# Mutating a nanobody against a Sphingomonas DUF3175 protein

The starting design was a 120-residue nanobody set against a DUF3175 domain-containing protein from Sphingomonas. No binding was measured: every structure and outcome here came from computational prediction.

Target sequence: MAAAHKWSLDVTEHSDALDLEKDVFTRDDPRAIALSLKRSAEHSHRRKGTPFQSAMSMLTFYINRAGEDLPAKQKKVLEKAKEELRAAFGR

Starting nanobody: QVQLVESGGGLVQAGGSLRLSCAASGSGIRILAGGWYRQAPGKQREVVATSFSESRLKYADSVKGRFTISRDNDKNTVDLQMNNLKPEDTADYYCRAIIVDADLTPSEYWGQGTQVTVSS

Structure prediction before any mutation:
């Protein structure tokens, strides 16, 4: 029996935009931040560098440029996320 | 090339409202963080509101309850709704954003500014 409902045509999205998960830089868990950035970088089709280089660059730049306005607690979480990102990529 | 284009400034009477809009141009970009800043004549630039993420927002004490920052990630906009405006809100308003381009290269951008004048 064929499936009765196929109501959604998933048109191939042709955007090369980065698909960042919601609220990634303000999560409480450094590992969750790192794994989210890893997924986004690995799924991008237009990276100039490796997935690791791109993920680390985004994280580091965010810390440095948004960081003065962030609470000190969140800055510590993001710094620990760098360590978790290295671990997630086997570094 | 990414540019931030501000709009919505102007002259308004005290108690009135304005909506400032900041649109990031460019294909394949993503806003990581955005904010609005202001500078009144003779004063230092100060932060008005910051969107650190889609749901994490911060406001200057002087605008809490009157101003609302919001983002539209589909349109790549950062908007500032300003209600119950006071003469003290008169300033040049600047949009700031941290943006990742299609190559996953992050950069910081500032708009050229839009003037808000609140008359009594």
């Amino acid at each position: 029996m064929a499936a009765a409902h196929k109501w959604s045509l998933d048109v191939t999205e042709h955007s090369d935009a980065l698909d960042l998960e919601k609220d990634v830089f303000t999560r409480d868990d450094p590992r969750a931040i790192a794994l989210s950035l890893k997924r986004s970088a690995e799924h991008s089709h237009r990276r100039k560098g490796t997935p690791f280089q791109s993920a680390m660059s985004m994280l580091t730049f965010y810390i440095n440029r948004a960081g003065e306005d962030l609470p000190a607690k969140q800055k510590k979480v993001l710094e620990k996320a760098k360590e978790e990102l290295r671990a997630a990529f086997g570094r | 090339q990414v540019q931030l284009v501000e709009s919505g400034g102007g002259l308004v009477q005290a108690g009135g409202s304005l909506r400032l809009s900041c649109a990031a141009s460019g294909s394949g970009i993503r806003i990581l963080a955005g904010g609005w800043y202001r500078q009144a004549p003779g004063k230092q630039r100060e932060v008005v509101a910051t969107s650190f993420s889609e749901s994490r927002l911060k406001y200057a004490d002087s605008v809490k309850g009157r101003f609302t920052i919001s983002r539209d990630n589909d349109k790549n906009t950062v908007d500032l709704q300003m209600n119950n405006l006071k003469p003290e809100d008169t300033a040049d308003y600047y949009c700031r954003a941290i943006i990742v381009d299609a190559d996953l290269t992050p950069s910081e951008y500032w708009g050229q500014g839009t003037q808000v004048t609140v008359s009594s």

Residues are numbered sequentially along each chain, not by an antibody scheme.

The nanobody's CDR3 lay along a target helix, with Ile98 and Pro106 against the target's Phe61 and Glu108 forming a salt bridge to its Arg65. Nearby, the nanobody's Leu104 nestled among target residues including Ala41 and Ser44. CDR1 touched the target's Leu20 and Phe25, while CDR2 reached between the loops carrying target Asp23 and Asp69. Each variant was built on the current lead, initially this design, and all mutations were in the nanobody.

## Gly28Ile/Asp103Ile

Gly28Ile/Asp103Ile appeared to impair predicted binding severely. Gly28 had grazed the target's Ala17 and Leu18, and Asp103 had rested on its Lys48. The variant had no reliable pose to inspect, but it had traded a flexible glycine and an acid beside a lysine for branched, hydrophobic side chains. Either could have been costly.

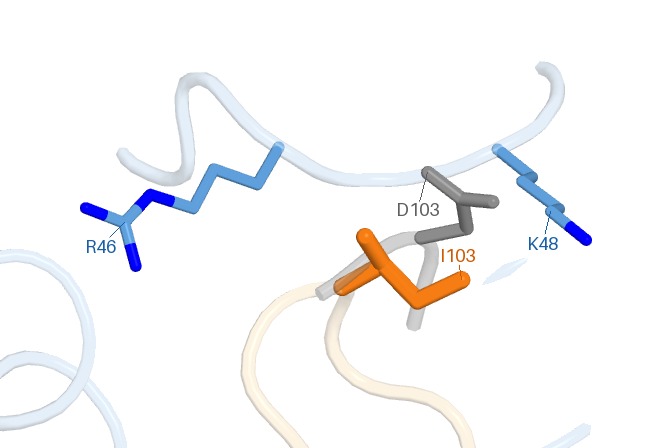
Asp103Ile near target Arg46 and Lys48, with the old side chain in gray, the new one in orange and target residues in blue. In every panel, a dashed line is a polar contact in that particular model; only those that persist from model to model count as bonds in the text.

## Phe52Gly/Asp103Phe

Binding was modelled for Phe52Gly/Asp103Phe, which hurt it badly. Phe52 had covered the target's Asp69 and Leu70, and glycine left no side chain to do that job. Position 103 again put hydrophobic bulk beside target Lys48. No convincing complex emerged, so both explanations remain inferences.

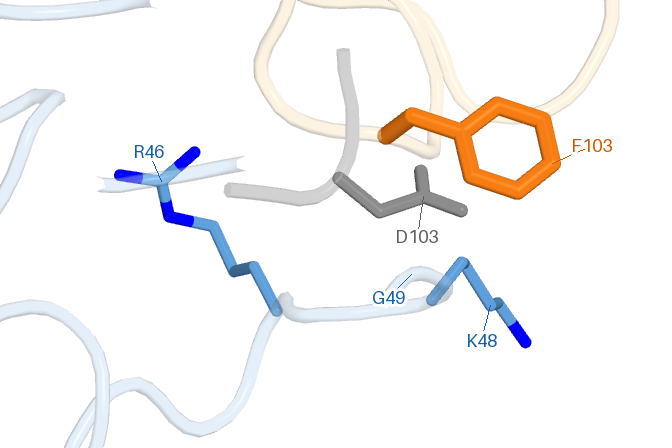
Asp103Phe beside target Arg46, Lys48 and Gly49.

## Arg96Trp/Ile98Glu

In terms of predicted binding, Arg96Trp/Ile98Glu made the nanobody far inferior to the current lead. Arg96 had hydrogen-bonded to the backbone of target Arg65, and Ile98 had lain against target Phe61 and Arg65. The variant could not be placed with confidence. Pressing a carboxylate against an aromatic face is usually costly, and tryptophan is a poor stand-in for arginine's long, flexible reach.

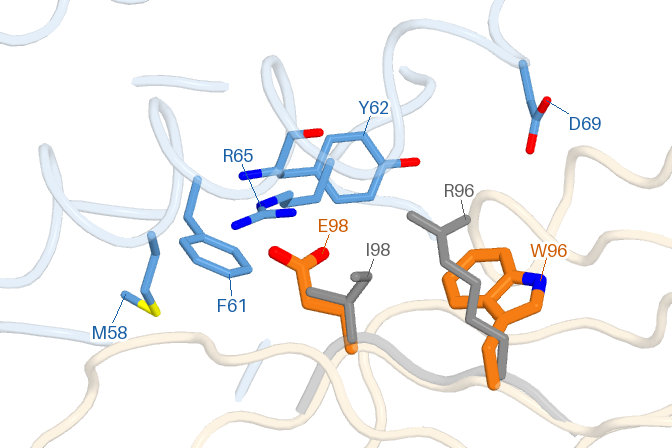
Arg96Trp/Ile98Glu laid onto the earlier design's pose, near target Phe61, Tyr62 and Arg65.

## Ser53Tyr/Ser107Leu

The modelled interface after Ser53Tyr/Ser107Leu was plausibly much less stable. Ser53 had sat close to the target's Asp23 and Thr26, hydrogen-bonding to both, whereas Ser107 only brushed its Phe61. The pose became uncertain. A tyrosine ring may not have fitted the serine's small space, though the leucine could also have contributed.

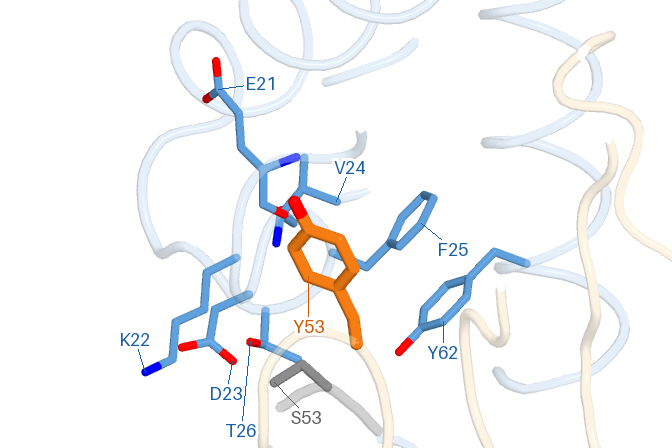
Ser53Tyr laid onto the earlier design's pose, near target Asp23, Phe25 and Thr26.

## Leu32Glu/Ala102Gly

The Leu32Glu/Ala102Gly variant looked like a far worse binder in the prediction, with no dependable pose. Leu32 had leaned on the target's Phe25, a nonpolar partner with little to offer a charged glutamate. Ala102 had only skimmed target Asp16 and Arg46, but glycine there may have loosened CDR3.

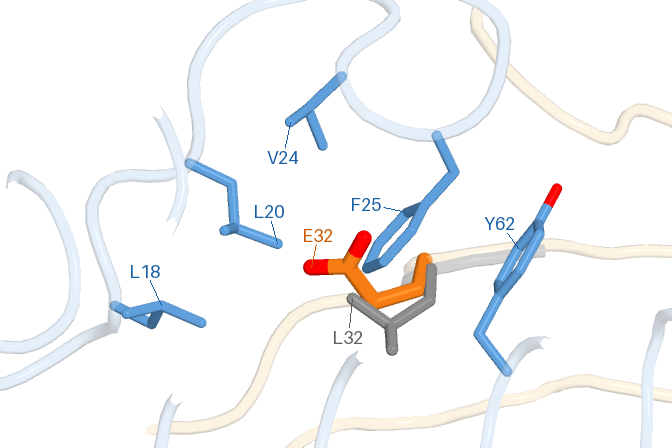
Leu32Glu laid onto the earlier design's pose, near target Leu20, Phe25 and Tyr62.

## Ser53Gln/Lys58Leu

Ser53Gln/Lys58Leu appeared to impair computed binding. Gln53 gave up serine's hydrogen bonds to target Asp23 and Thr26 and bonded instead to the backbone of Val24 and Phe25. Leu58 met the target's Pro71, where lysine had only grazed Asp69. The nanobody's Phe52 lost a backbone hydrogen bond to target Tyr62, but other contacts formed, so the cause was unclear. The starting design remained the current lead.

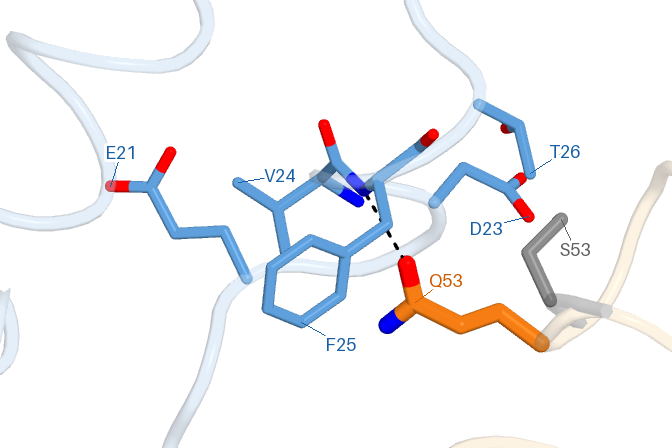
Ser53Gln beside target Asp23, Val24, Phe25 and Thr26.

## Ala102Leu/Ser107Asp

Binding was modelled for Ala102Leu/Ser107Asp, which helped it. Leu102 spread over the target's Asp16, Ala17, Leu18 and Arg46, a stretch that alanine had hardly reached. Asp107, like the serine before it, made only glancing contact with target Phe61. Elsewhere, the nanobody's Leu32 gained target Tyr62 and its Thr50 hydrogen-bonded to target Asp69. The extra buried surface may have helped, although neither mutation was tested alone. This variant became the current lead.

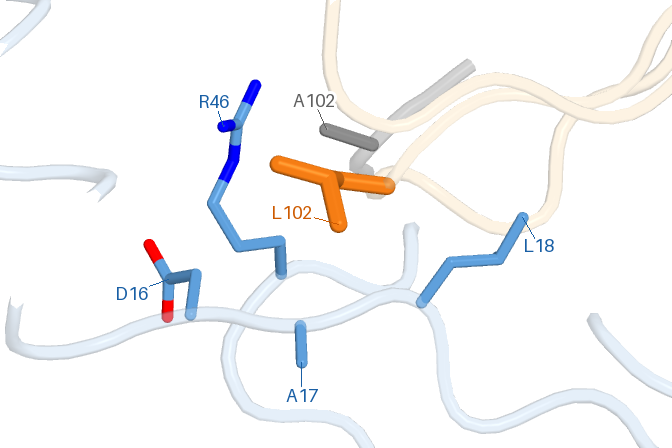
Ala102Leu near target Asp16, Ala17, Leu18 and Arg46, with the old binder laid onto the new pose.

## Arg56Leu/Leu102Ala

In terms of predicted binding, Arg56Leu/Leu102Ala made the nanobody superior to the current lead. Arg56 had made a salt bridge to target Asp28 and hydrogen bonds to Gln74 and the Thr26 backbone. Leu56 instead lay against target Thr26 and Pro71, and nonpolar packing may have been worth more there than polar bonds that compete with water.

The restored Ala102 kept only target Arg46, so leucine's wider footprint was evidently dispensable. The nanobody's Arg71 also gained a salt bridge to target Asp23. The new lead carried Arg56Leu and Ser107Asp.

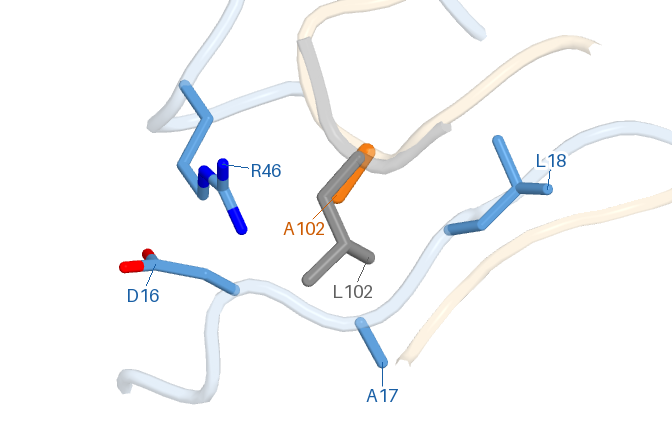
Leu102Ala near target Asp16, Ala17, Leu18 and Arg46.

## Ile98Val/Leu104Gly

The modelled interface after Ile98Val/Leu104Gly was plausibly much less stable. Val98 kept target Phe61 and Arg65 but no longer reached Ala66. Leu104 had filled the space among target Ala41, Ser44 and Met58, which glycine left largely empty, and the nanobody shifted. Losing that anchor seemed the likelier cause.

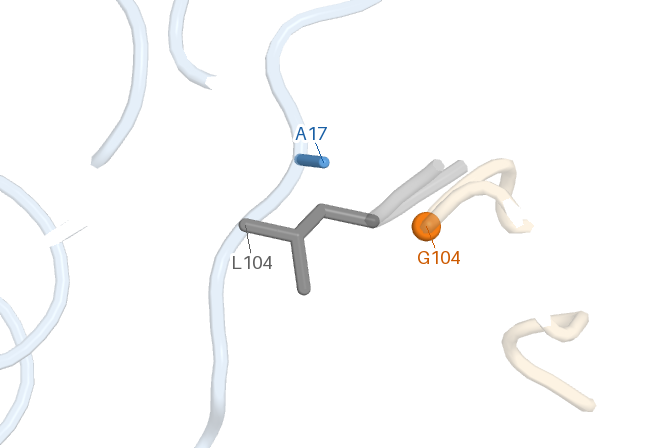
Leu104Gly near target Ala17, with the old binder laid onto the new pose.

## Asp101Thr/Leu104Thr

The Asp101Thr/Leu104Thr variant looked like a far worse binder in the prediction. Position 101 remained peripheral, brushing target Ala17 instead of Leu18. Thr104 touched target Asp16 rather than Ala41, Ser44 and Met58, and the nanobody's Ala102 lost target Arg46. Threonine was probably too short and polar to replace the leucine.

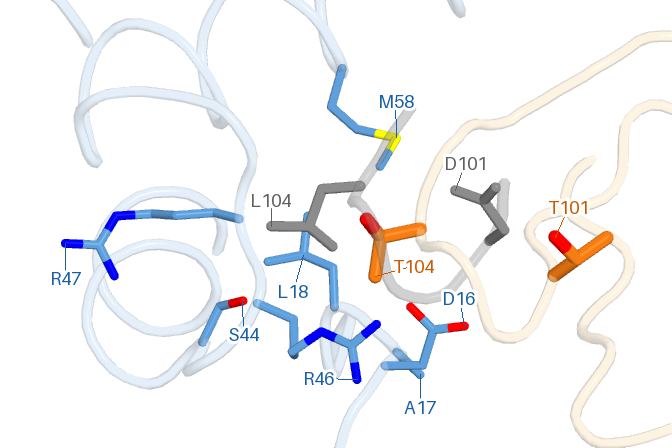
Asp101Thr/Leu104Thr near target Asp16, Ala17, Leu18, Ser44 and Met58.

## Val100Glu/Pro106Val

Val100Glu/Pro106Val appeared to impair predicted binding severely. Glu100 lay against target Leu20, where valine had met Leu18. Val106 kept proline's contacts with target Met58 and Phe61 and added a backbone hydrogen bond to Ser15. However, the pose moved, and the nanobody's Leu32 came away from target Phe25 and Tyr62. A charge among leucines, or the loss of proline's rigidity, could have been responsible.

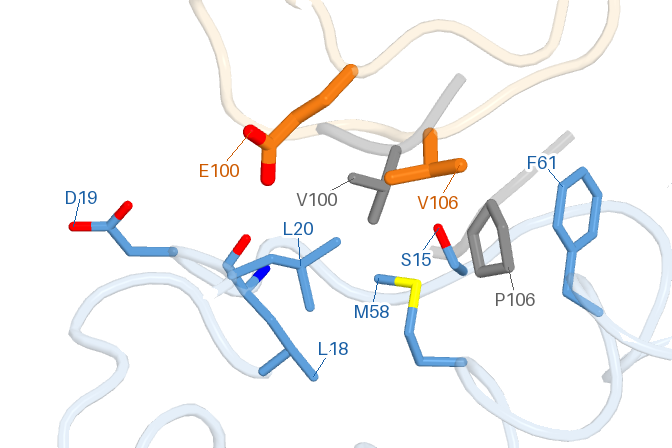
Val100Glu/Pro106Val near target Ser15, Leu18, Leu20, Met58 and Phe61.

## Arg96Asp/Ala102Gln

Binding was modelled for Arg96Asp/Ala102Gln, which hurt it. Gln102 added hydrogen bonds to target Arg46 and the Asp16 backbone. Asp96 removed a positive charge from beside target Arg65, but it lost arginine's hydrogen bond to that residue's backbone and made no lasting contact of its own. Reaching the backbone may have mattered more than avoiding the repulsion.

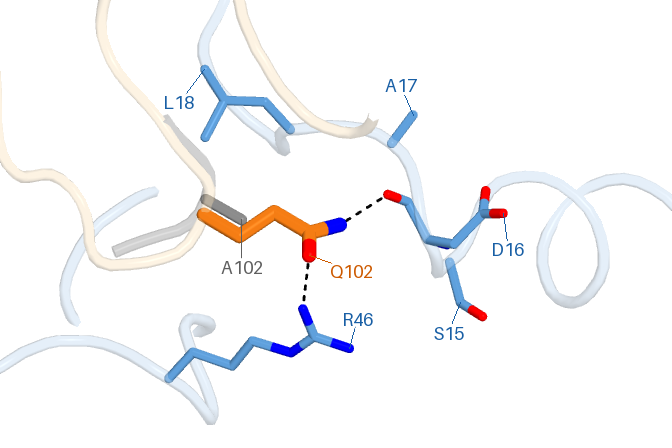
Ala102Gln beside target Asp16, Leu18 and Arg46.

## Ala33Val/Asp103Ala

In terms of predicted binding, Ala33Val/Asp103Ala made the nanobody superior to the current lead. Val33 settled against target Tyr62 and Ala66, which alanine had only grazed. Ala103 rested on target Arg46, giving up aspartate's salt bridges to Arg46 and Lys48. The nanobody's Arg96 also gained a hydrogen bond to the backbone of target Ala66.

Tighter packing on the helix plausibly outweighed the lost salt bridges, though the two mutations' effects could not be separated. An acid at 103 was evidently not essential, so the earlier isoleucine and phenylalanine variants may have suffered from bulk or from their accompanying mutations. Both changes were carried forward.

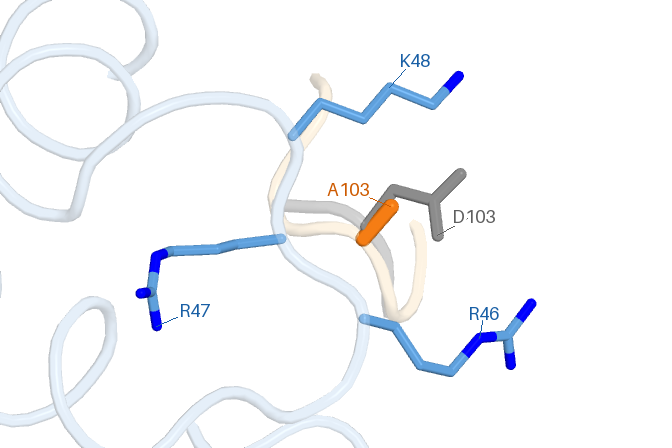
Asp103Ala beside target Arg46, Arg47 and Lys48.

## Ile98Leu/Ala103Ser

The modelled interface after Ile98Leu/Ala103Ser was plausibly about as stable as before. Leu98 covered target Phe61 and Arg65 as isoleucine had, while Ser103 loosened the contact with target Arg46 to a light touch. Both swaps roughly preserved side-chain size, which may explain the tolerance. The current lead stood.

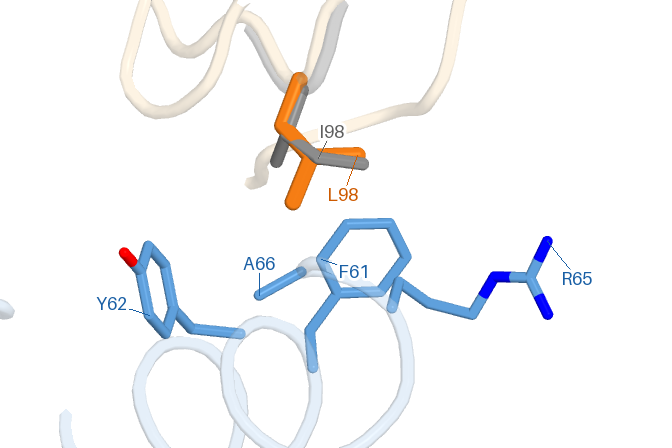
Ile98Leu near target Phe61, Tyr62, Arg65 and Ala66.

## Phe52Tyr/Ile98Leu

The Phe52Tyr/Ile98Leu variant looked like neither a better nor a worse binder in the prediction. Tyr52 kept the ring against target Ala66, Asp69 and Leu70, lost Pro71, and hydrogen-bonded to Asp69 and the Leu70 backbone. Leu98 extended its contacts to target Tyr62 and Ala66. The new hydrogen bonds may only have repaid the cost of taking a hydroxyl out of water. Neither mutation was kept.

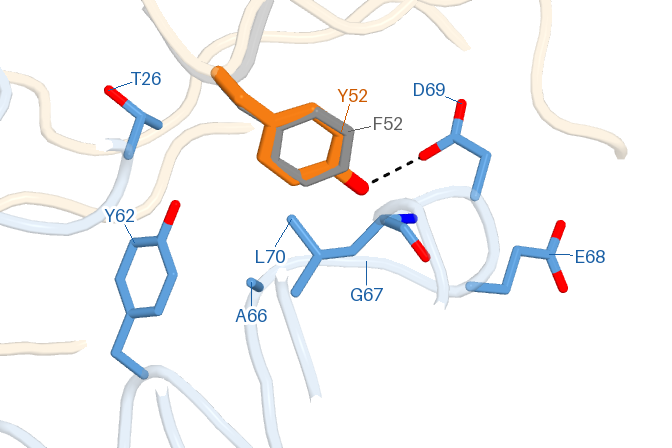
Phe52Tyr near target Ala66, Asp69 and Leu70.

## Phe52Ile/Leu104Met

Phe52Ile/Leu104Met appeared to impair computed binding severely. Ile52 held target Asp69 and Leu70 but lost Ala66 and Pro71, and the nanobody's Val33 also left target Ala66. Met104 kept target Ala41 and Ser44, exchanging Met58 for Leu18, Arg47 and Ser54. Both replacements were hydrophobic, so shape probably mattered: isoleucine lacks a flat ring, and methionine is more flexible than leucine.

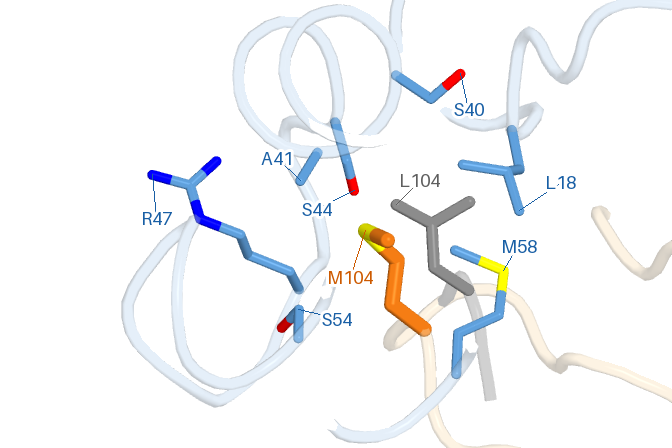
Leu104Met among target Leu18, Ala41, Ser44, Arg47, Ser54 and Met58.

## Val33Arg/Ser53Trp

Binding was modelled for Val33Arg/Ser53Trp, which hurt it badly. Arg33 hydrogen-bonded to the backbone of target Ala66 and Glu68 but lost valine's contact with Tyr62. Trp53 kept target Thr26 and swapped Asp23 for Gln74. The nanobody's Thr50 also lost its bond to target Asp69, and its Phe52 left target Ala66, suggesting that the larger side chains disturbed their neighbors.

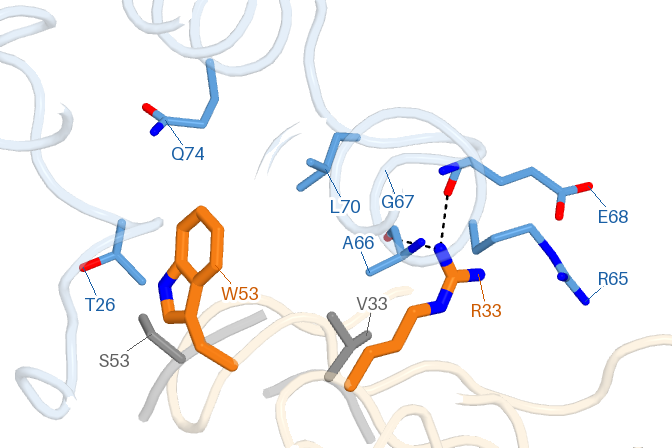
Val33Arg/Ser53Trp near target Thr26, Ala66, Glu68 and Gln74.

## The final design

The best design overall carried Ala33Val/Arg56Leu/Asp103Ala/Ser107Asp. It was predicted to bind far better than the starting nanobody, with a confidently modelled interface.

Final sequence: QVQLVESGGGLVQAGGSLRLSCAASGSGIRILVGGWYRQAPGKQREVVATSFSESLLKYADSVKGRFTISRDNDKNTVDLQMNNLKPEDTADYYCRAIIVDAALTPDEYWGQGTQVTVSS

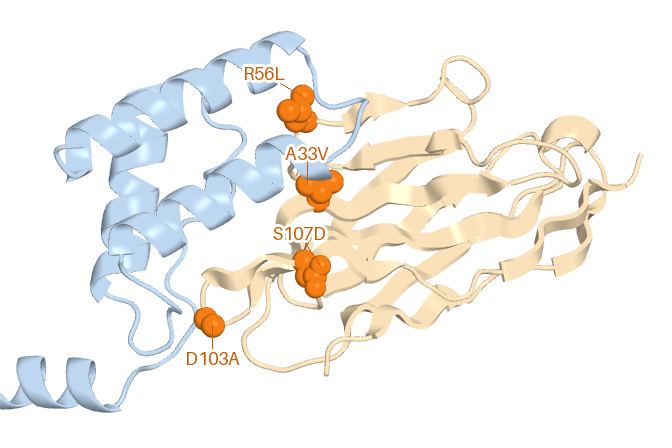
The whole final complex, with the target in pale blue, the nanobody in pale orange and side chains that differ from the start as orange spheres.

## What this target wants from a binder

The predictions favor closely fitted nonpolar side chains along the target helix from Met58 to Ala66. In the nanobody, that meant Leu32 on target Phe25 and Tyr62, Val33 on Tyr62 and Ala66, isoleucine or leucine at 98 on Phe61, and Pro106 on Met58 and Phe61. They also favor Leu104 among target Ala41, Ser44 and Met58, an aromatic ring at 52 against target Asp69 and Leu70, and Leu56 between target Thr26 and Pro71.

The favored polar contacts were nanobody Arg96 to the helix backbone, Thr50 to target Asp69 and Glu108 to target Arg65. Small residues suited nanobody positions 53 and 103, and alanine sufficed at 102.

The predictions argue against charges at nanobody positions 32, 33, 98 and 100, bulk at 53 and 103, losing the ring at 52, and replacing Arg96 or Leu104. Because mutations came in pairs, these preferences are inferences, best supported where several variants agreed. Overall, the predictions favor a snug fit over extra hydrogen bonds or salt bridges.